Nanobody variants against a BFN domain-containing protein

The target was a BFN domain-containing protein from a Candidatus Rokubacteria bacterium.

Target sequence: MDAPVSSKAAPAKMVHFLADLLTELRVPGTLVAVEVEDASYRVTLALAERGLAVYPLSAWDVSRSLRGDPAAREALGRTLARLVAGTAG

Starting nanobody, numbered sequentially along the chain: QVQLVESGGGLVQPGGSLRLSCVASGFTDSNSVINWFRQAPGKEREFVAGVTGRRRVTYYADSVKGRFTVSRDDAKNTVYLQMNSLKPEDTGVYYCKRDWVSRFDHLWGQGTQVTVSS

A model of the two together, with the target as the first chain:
């Protein structure tokens, strides 16, 4: 019998990878949580003046980036930049 | 019709407490992020406290840590801000904002006035 699909904490290895990536890409804010839900990672940032924000990232792009695919890494960087700029206004 | 309505503001003496409510109507969603902001006359609006859906991650501005507590009751579509040990500096109009960042969508309430004065 299966539990319904729900978000759950991402593995520590993934959290460390995303924290390092966010720092390297100079994404503002502090990484507070990473959760897994279906085909997405939900990345929660604390943005000093904006409060909490949750950004969905494609699990496909994240996994390929972890495995060293430079195109996936660039795509993920562009996605993060767009999402942060959109919330900053 | 979708809206957020804040309530619970008022006049209170320093050291007192208030509990603000932010009630959503016209939809239900346990995944959105809710942030509280405040704006005093002549000042820019500033962040106060926030809470995410799901695992209920919270975050507070330094000026209110230890005094304010944010919480949510998704069954009632309501978010609360418990404000204790109020100071004159907490005076302002308090707004709740509900964000769906993944959809580039958000909703603001109209605000509730909090006045802390002797």
């Amino acid at each position: 019998m299966d539990a319904p699909v729900s978000s759950k904490a991402a593995p520590a290895k993934m959290v460390h990878f995303l924290a390092d990536l966010l720092t390297e890409l100079r994404v503002p804010g502090t990484l507070v949580a990473v959760e897994v839900e279906d085909a997405s990672y939900r990345v929660t940032l604390a943005l000093a003046e904006r409060g909490l924000a949750v950004y969905p990232l494609s699990a496909w792009d994240v996994s390929r980036s972890l495995r060293g695919d430079p195109a996936a890494r660039e795509a993920l960087g562009r996605t993060l930049a767009r999402l942060v700029a959109g919330t900053a206004g | 019709q979708v809206q957020l309505v804040e309530s619970g503001g008022g006049l209170v003496q320093p050291g007192g407490s208030l509990r603000l409510s932010c009630v959503a109507s016209g939809f239900t969603d346990s995944n959105s992020v809710i942030n509280w902001f405040r704006q005093a006359p002549g000042k820019e609006r500033e962040f106060v406290a926030g809470v995410t859906g799901r695992r209920r991650v919270t975050y507070y501005a330094d000026s209110v840590k230890g005094r304010f507590t944010v919480s949510r009751d998704d069954a009632k579509n309501t978010v609360y801000l418990q404000m204790n040990s109020l100071k004159p500096e907490d005076t302002g109009v308090y707004y709740c904002k509900r964000d769906w960042v993944s959809r580039f969508d958000h909703l603001w309430g109209q605000g509730t006035q909090v006045t802390v004065s002797s």

All structures and binding effects described here were computed rather than measured, and experiments might show something different.

1. Replacing Thr52 with Gln in CDR2 was predicted to weaken binding. The threonine had rested against target strand residues Leu52 and Val54. Glutamine kept Val54 and hydrogen-bonded to the target's Glu35, but it left Leu52, and the binder's Ser102 lost touch with target Pro56. A compact, branched side chain probably suited this hydrophobic patch better than a long polar one. The starting design remained the template.

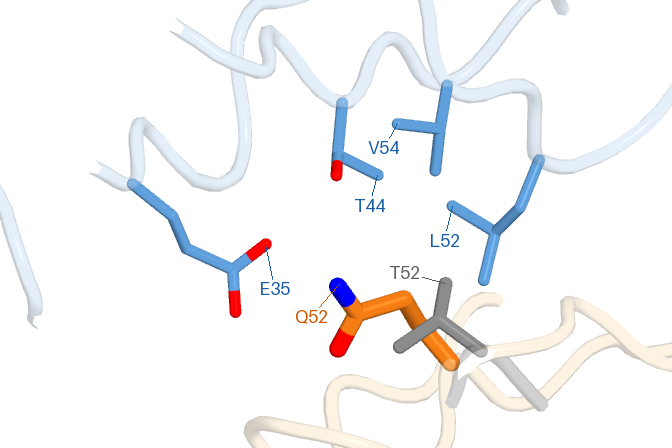
Thr52 to Gln beside target Glu35, Thr44, Leu52 and Val54, with the old side chain in gray, the new one in orange and target residues in blue. Throughout, dashed lines are the polar contacts of just the one model drawn; a bond that most other predictions lack is treated as absent in the text.

2. With Asn35 changed to Phe in CDR1, predicted binding was much weaker. Asparagine had lain against the target's Gly51 and hydrogen-bonded to the backbone of its Leu52. The variant could not be placed reliably on the target, so its contacts were unknown. A phenyl ring cannot make that hydrogen bond and may also have been too bulky. The replacement was dropped.

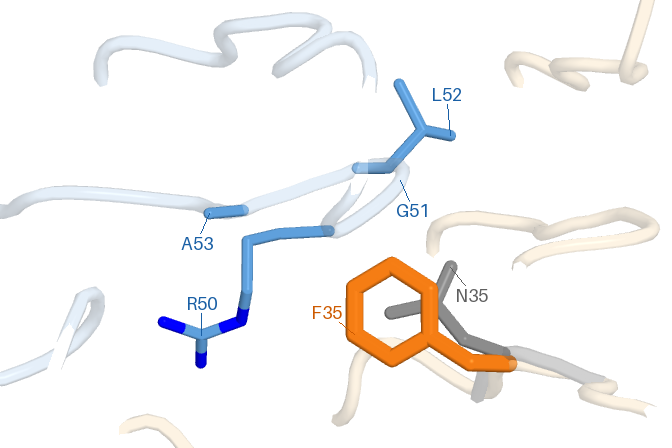
Asn35 to Phe, with the variant laid onto the earlier design's pose, near target Arg50, Gly51, Leu52 and Ala53.

3. Phe104 to Gln, in CDR3, was predicted to strengthen binding. The ring had leaned on Leu83 in a target helix, whereas glutamine only grazed nearby Gly86. Elsewhere, the binder's Arg54 settled against target Glu37. Giving up a hydrophobic contact is not an obvious way to gain, and the contacts did not fully explain the result. This variant became the template.

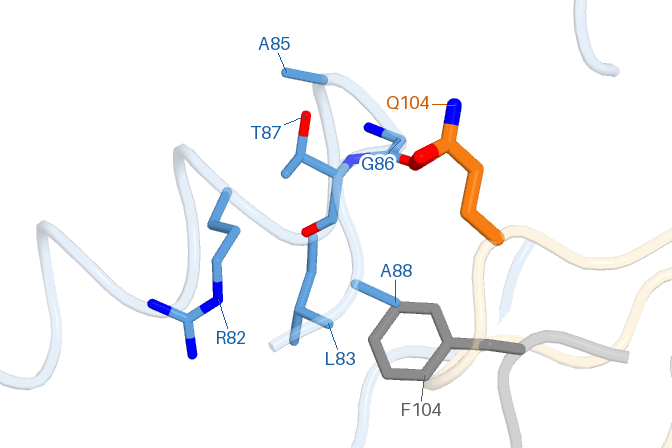
Phe104 to Gln near target Leu83, Gly86 and Thr87.

4. Changing Asp99 to Phe in CDR3 left predicted binding about the same. Aspartate had made no lasting contact with the target, and phenylalanine reached the target's Thr87. Laying a ring against this small, partly polar residue apparently added little. The template kept Asp99.

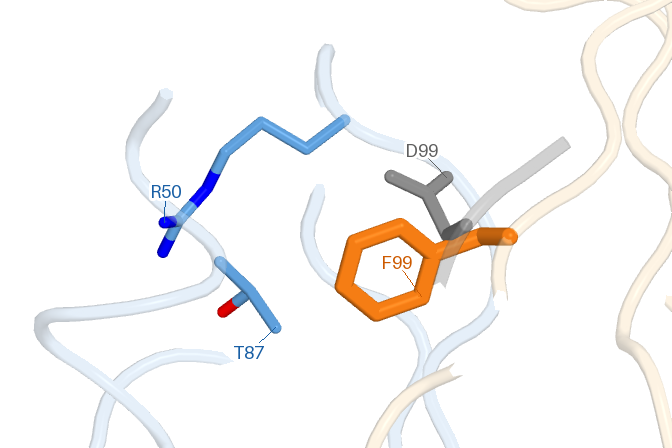
Asp99 to Phe with target Arg50 and Thr87.

5. When Asn31 in CDR1 was replaced with Arg, predicted binding was weaker. A hydrogen bond to the target's Arg42 gave way to a salt bridge with its Glu37. Meanwhile the binder's Arg54 no longer lay against either residue, and its Thr52 lost target Val54. The added arginine may have competed with Arg54 and brought too much positive charge near Arg42. It was not kept.

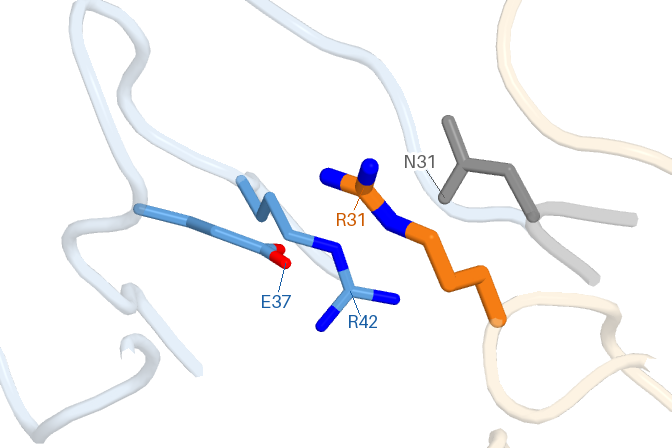
Asn31 to Arg with target Glu37 and Arg42.

6. Tyr59 to Ile, in CDR2, was predicted to weaken binding greatly. Tyrosine had spanned the target's Val32, Ala46 and Leu52, but isoleucine did not reach Val32. The pose shifted, breaking the hydrogen bond from binder Asn31 to target Arg42 and separating binder Phe37 from target Arg50 and binder Thr52 from target Val54. The broad ring seemed to help set the nanobody's position, which a shorter hydrophobic side chain could not do. Tyr59 stayed.

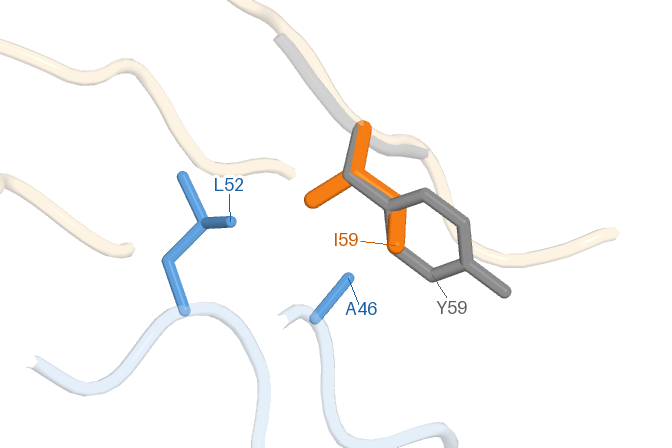
Tyr59 to Ile, with the old binder laid onto the new pose, beside target Ala46 and Leu52.

7. Replacing Arg55 with Gly in CDR2 made no appreciable difference to predicted binding. Arginine had lain along the target's Glu35 and formed a salt bridge with it, while glycine had no stable contact. In this template the bridge appeared dispensable, perhaps because pairing charges at a protein surface often gains little over leaving them in water. The template was unchanged.

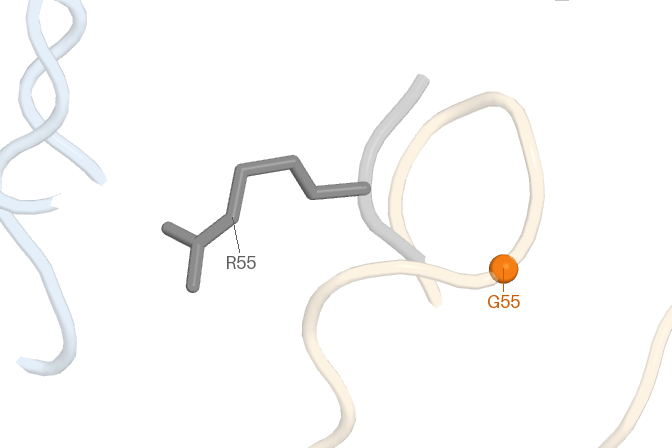
Arg55 to Gly, with the old binder laid onto the new pose and no target residue near enough to be drawn.

8. Gly50 to Ser, also in CDR2, gave far weaker predicted binding. Glycine had only brushed the target's Leu52, whereas serine pressed against it and hydrogen-bonded to its backbone. However, the binder's Asn35 no longer rested on Leu52, and its Tyr59 lost target Val32. Even a small side chain here probably took up room that those neighbours needed to seat properly. The glycine was retained.

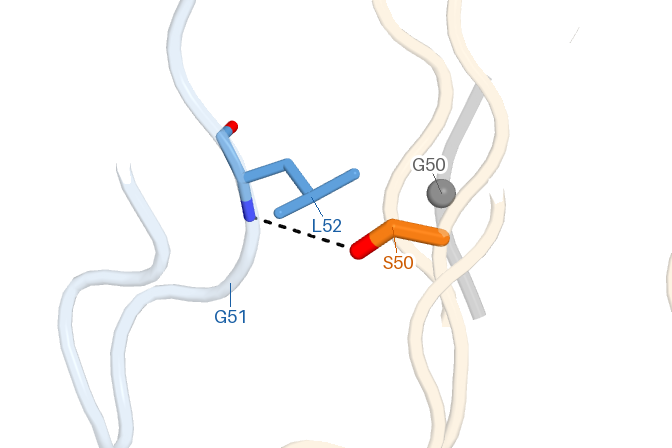
Gly50 to Ser beside target Gly51 and Leu52.

9. After Val57 was changed to Ile in CDR2, predicted binding was stronger. Both side chains sat against Ala33 on a target strand, and no new partner appeared. Isoleucine keeps the branched shape of valine and adds a carbon, so it may have filled the space over the small alanine more completely. Ile57 joined Gln104 in the template.

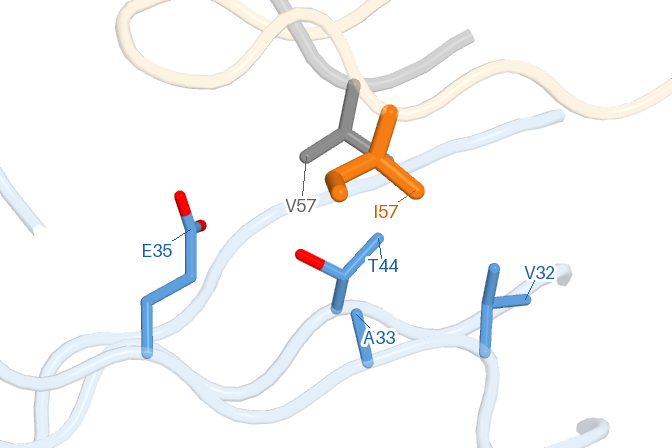
Val57 to Ile with target Val32, Ala33, Glu35 and Thr44.

10. His106 to Tyr, in CDR3, had essentially no effect on predicted binding. Neither ring made a persistent contact with the target, which suggested that the position lay outside the working interface. The replacement was not carried forward.

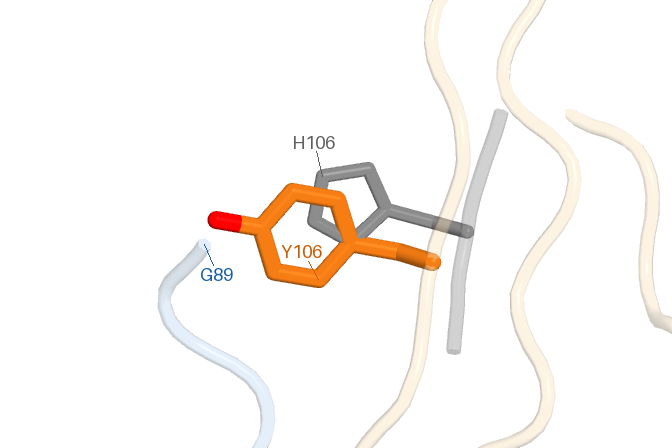
His106 to Tyr with target Gly89.

11. Changing Asn31 to Asp in CDR1 was predicted to strengthen binding. The hydrogen bond to the target's Arg42 became a salt bridge, with almost no change in side-chain size. The new negative charge also lay near target Glu37, but attraction to Arg42 apparently outweighed that repulsion. Together with the arginine variant, this pointed to a preference for a short acidic residue here. Asp31 entered the template.

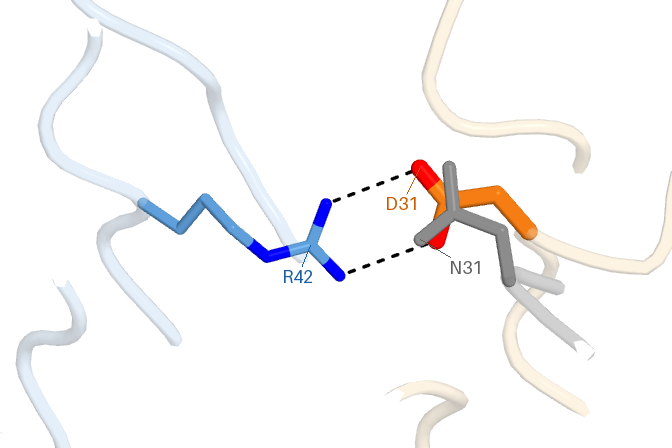
Asn31 to Asp with target Arg42.

12. With Arg55 replaced by Asp in CDR2, predicted binding was weaker. In this template the arginine lay against target Glu35 and against Ser7 and Lys8 in the target's N-terminal loop. Aspartate hydrogen-bonded to Ser7 and formed a salt bridge with target Arg42, and the binder's Ile57 gained target Thr44. However, the acid sat against the like-charged Glu35, while binder Arg54 lost its hydrogen bond to target Ser6 and binder Arg56 its salt bridge to target Asp2. Repulsion and a looser hold on the loop probably outweighed the gains. The variant was set aside.

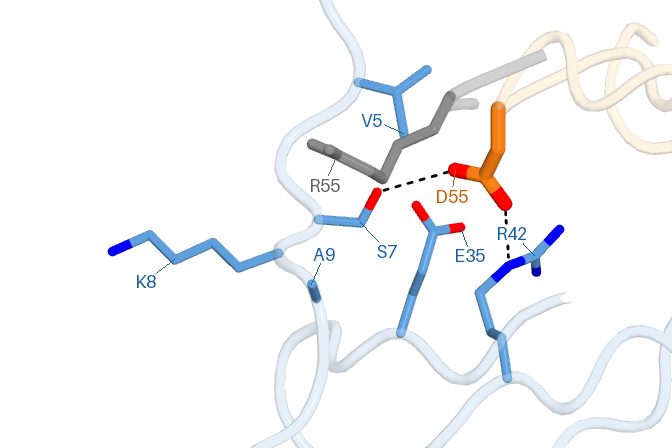
Arg55 to Asp among target Ser7, Lys8, Glu35 and Arg42.

13. Val101 to Thr, in CDR3, weakened predicted binding. Valine had covered the target's Val54 and Pro56. Threonine instead hydrogen-bonded to the Val54 backbone and touched target Tyr55, leaving Pro56 to the binder's Ser102. Farther away, binder Arg54 lost its hydrogen bond to target Ser6 and its close fit against Glu37, and binder Arg56 parted from target Asp2. Since the two side chains are similar in shape, the spot appeared to favor a methyl over a hydroxyl. The template kept Val101.

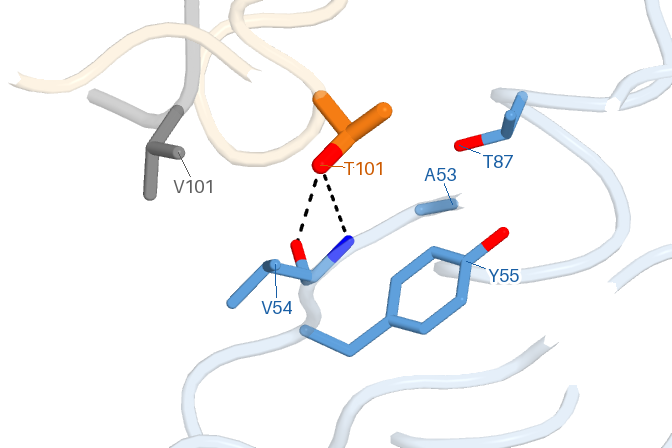
Val101 to Thr, with the old binder laid onto the new pose, near target Ala53, Val54, Tyr55 and Thr87.

14. Replacing Asn35 with Gly in CDR1 was predicted to weaken binding sharply. The contacts with target Gly51 and Leu52 disappeared, including the backbone hydrogen bond. The binder's Asp99 gained a salt bridge to target Arg50, though this came with binder Lys97 near the same positive charge. Binder Val101 moved from target Pro56 to Ala53, and binder Arg54 let go of target Ser6. Both a larger and a smaller residue had now fared badly, suggesting that the fit and hydrogen bond of asparagine mattered. Asn35 was retained.

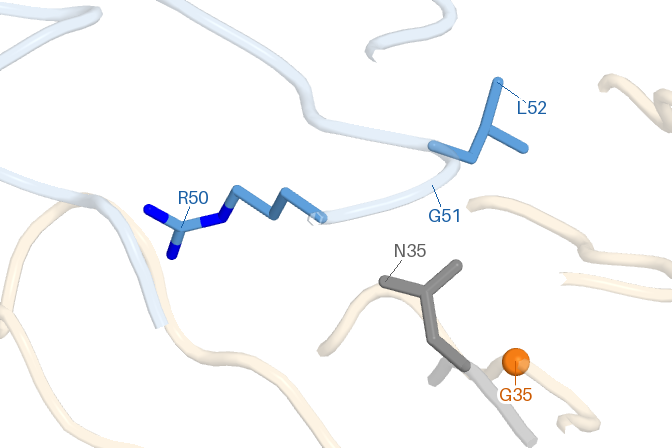
Asn35 to Gly beside target Arg50, Gly51 and Leu52.

15. For Arg54 to Ile, in CDR2, predicted binding was weaker. Arginine had formed a salt bridge with the target's Glu37, hydrogen-bonded to Ser6 and lain against Ser7 and Arg42, despite sharing the charge of Arg42. Isoleucine only skimmed these residues, probably being too short and nonpolar for the site. The binder's Arg55 gained a salt bridge to target Glu35, but its Arg56 lost the one to target Asp2. The template did not change.

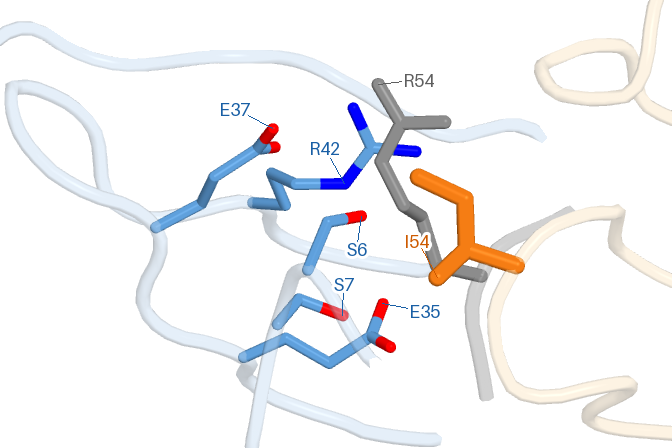
Arg54 to Ile among target Ser6, Ser7, Glu37 and Arg42.

16. Arg55 to Gly, repeated on the template that now carried Ile57 and Asp31, was predicted to weaken binding. Glycine lost target Lys8 and kept only faint contact with Ser7 and Glu35. The links from binder Arg54 to target Ser6 and from binder Arg56 to target Asp2 also disappeared. Unlike in variant 7, Arg55 had been engaging the N-terminal loop, which may explain why the same replacement now carried a cost. It was discarded.

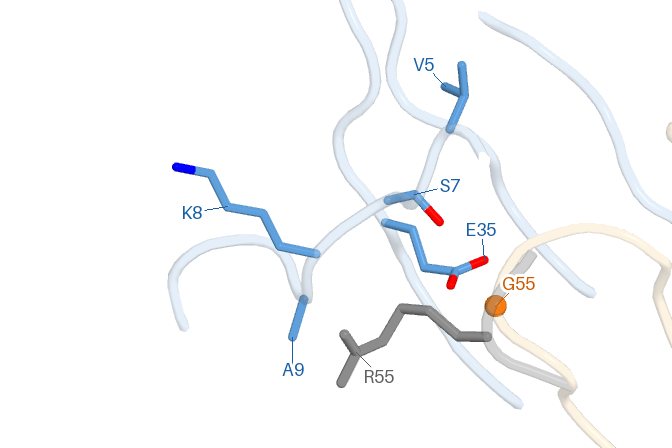
Arg55 to Gly near target Ser7, Lys8 and Glu35.

The best design overall was variant 11, which combined Phe104 to Gln, Val57 to Ile and Asn31 to Asp. Its predicted binding was far stronger than that of the starting nanobody, and its interface was modelled with confidence.

Final sequence: QVQLVESGGGLVQPGGSLRLSCVASGFTDSDSVINWFRQAPGKEREFVAGVTGRRRITYYADSVKGRFTVSRDDAKNTVYLQMNSLKPEDTGVYYCKRDWVSRQDHLWGQGTQVTVSS

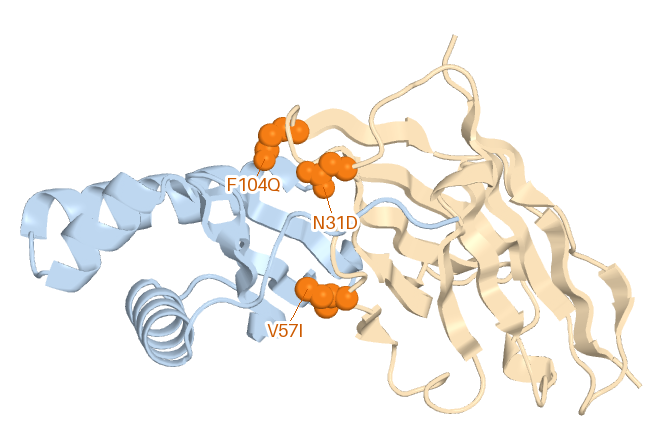
The whole final complex, with the target in pale blue, the binder in pale orange and the side chains that differ from the start as orange spheres.

The predictions favored a binder fitted closely to the target's strands around Gly51, Leu52 and Val54. The most sensitive binder positions were Asn35, which bonded to the target backbone, Gly50, which seemed to need to stay free of a side chain, and Tyr59, whose ring spanned target Val32, Ala46 and Leu52. Compact, branched residues were preferred around them: Thr52 over target Leu52 and Val54, Ile57 over Ala33, and Val101 over Val54 and Pro56. Binder Val33, Phe37 and Phe47 also touched this surface but were not varied.

On the charged side, the predictions favored a short acid at binder position 31 facing target Arg42, and arginines at 54 and 55 reaching target Glu37, Glu35 and the N-terminal loop. Near the target helix, glutamine was preferred to phenylalanine at binder position 104, and aromatic replacements at 99 and 106 offered nothing. The changes to avoid were arginine at 31, an acid at 55, shortening Arg54 or Tyr59, and disturbing Asn35 or Gly50. New hydrogen bonds and salt bridges did not improve predicted binding when they came at the expense of the existing close fit.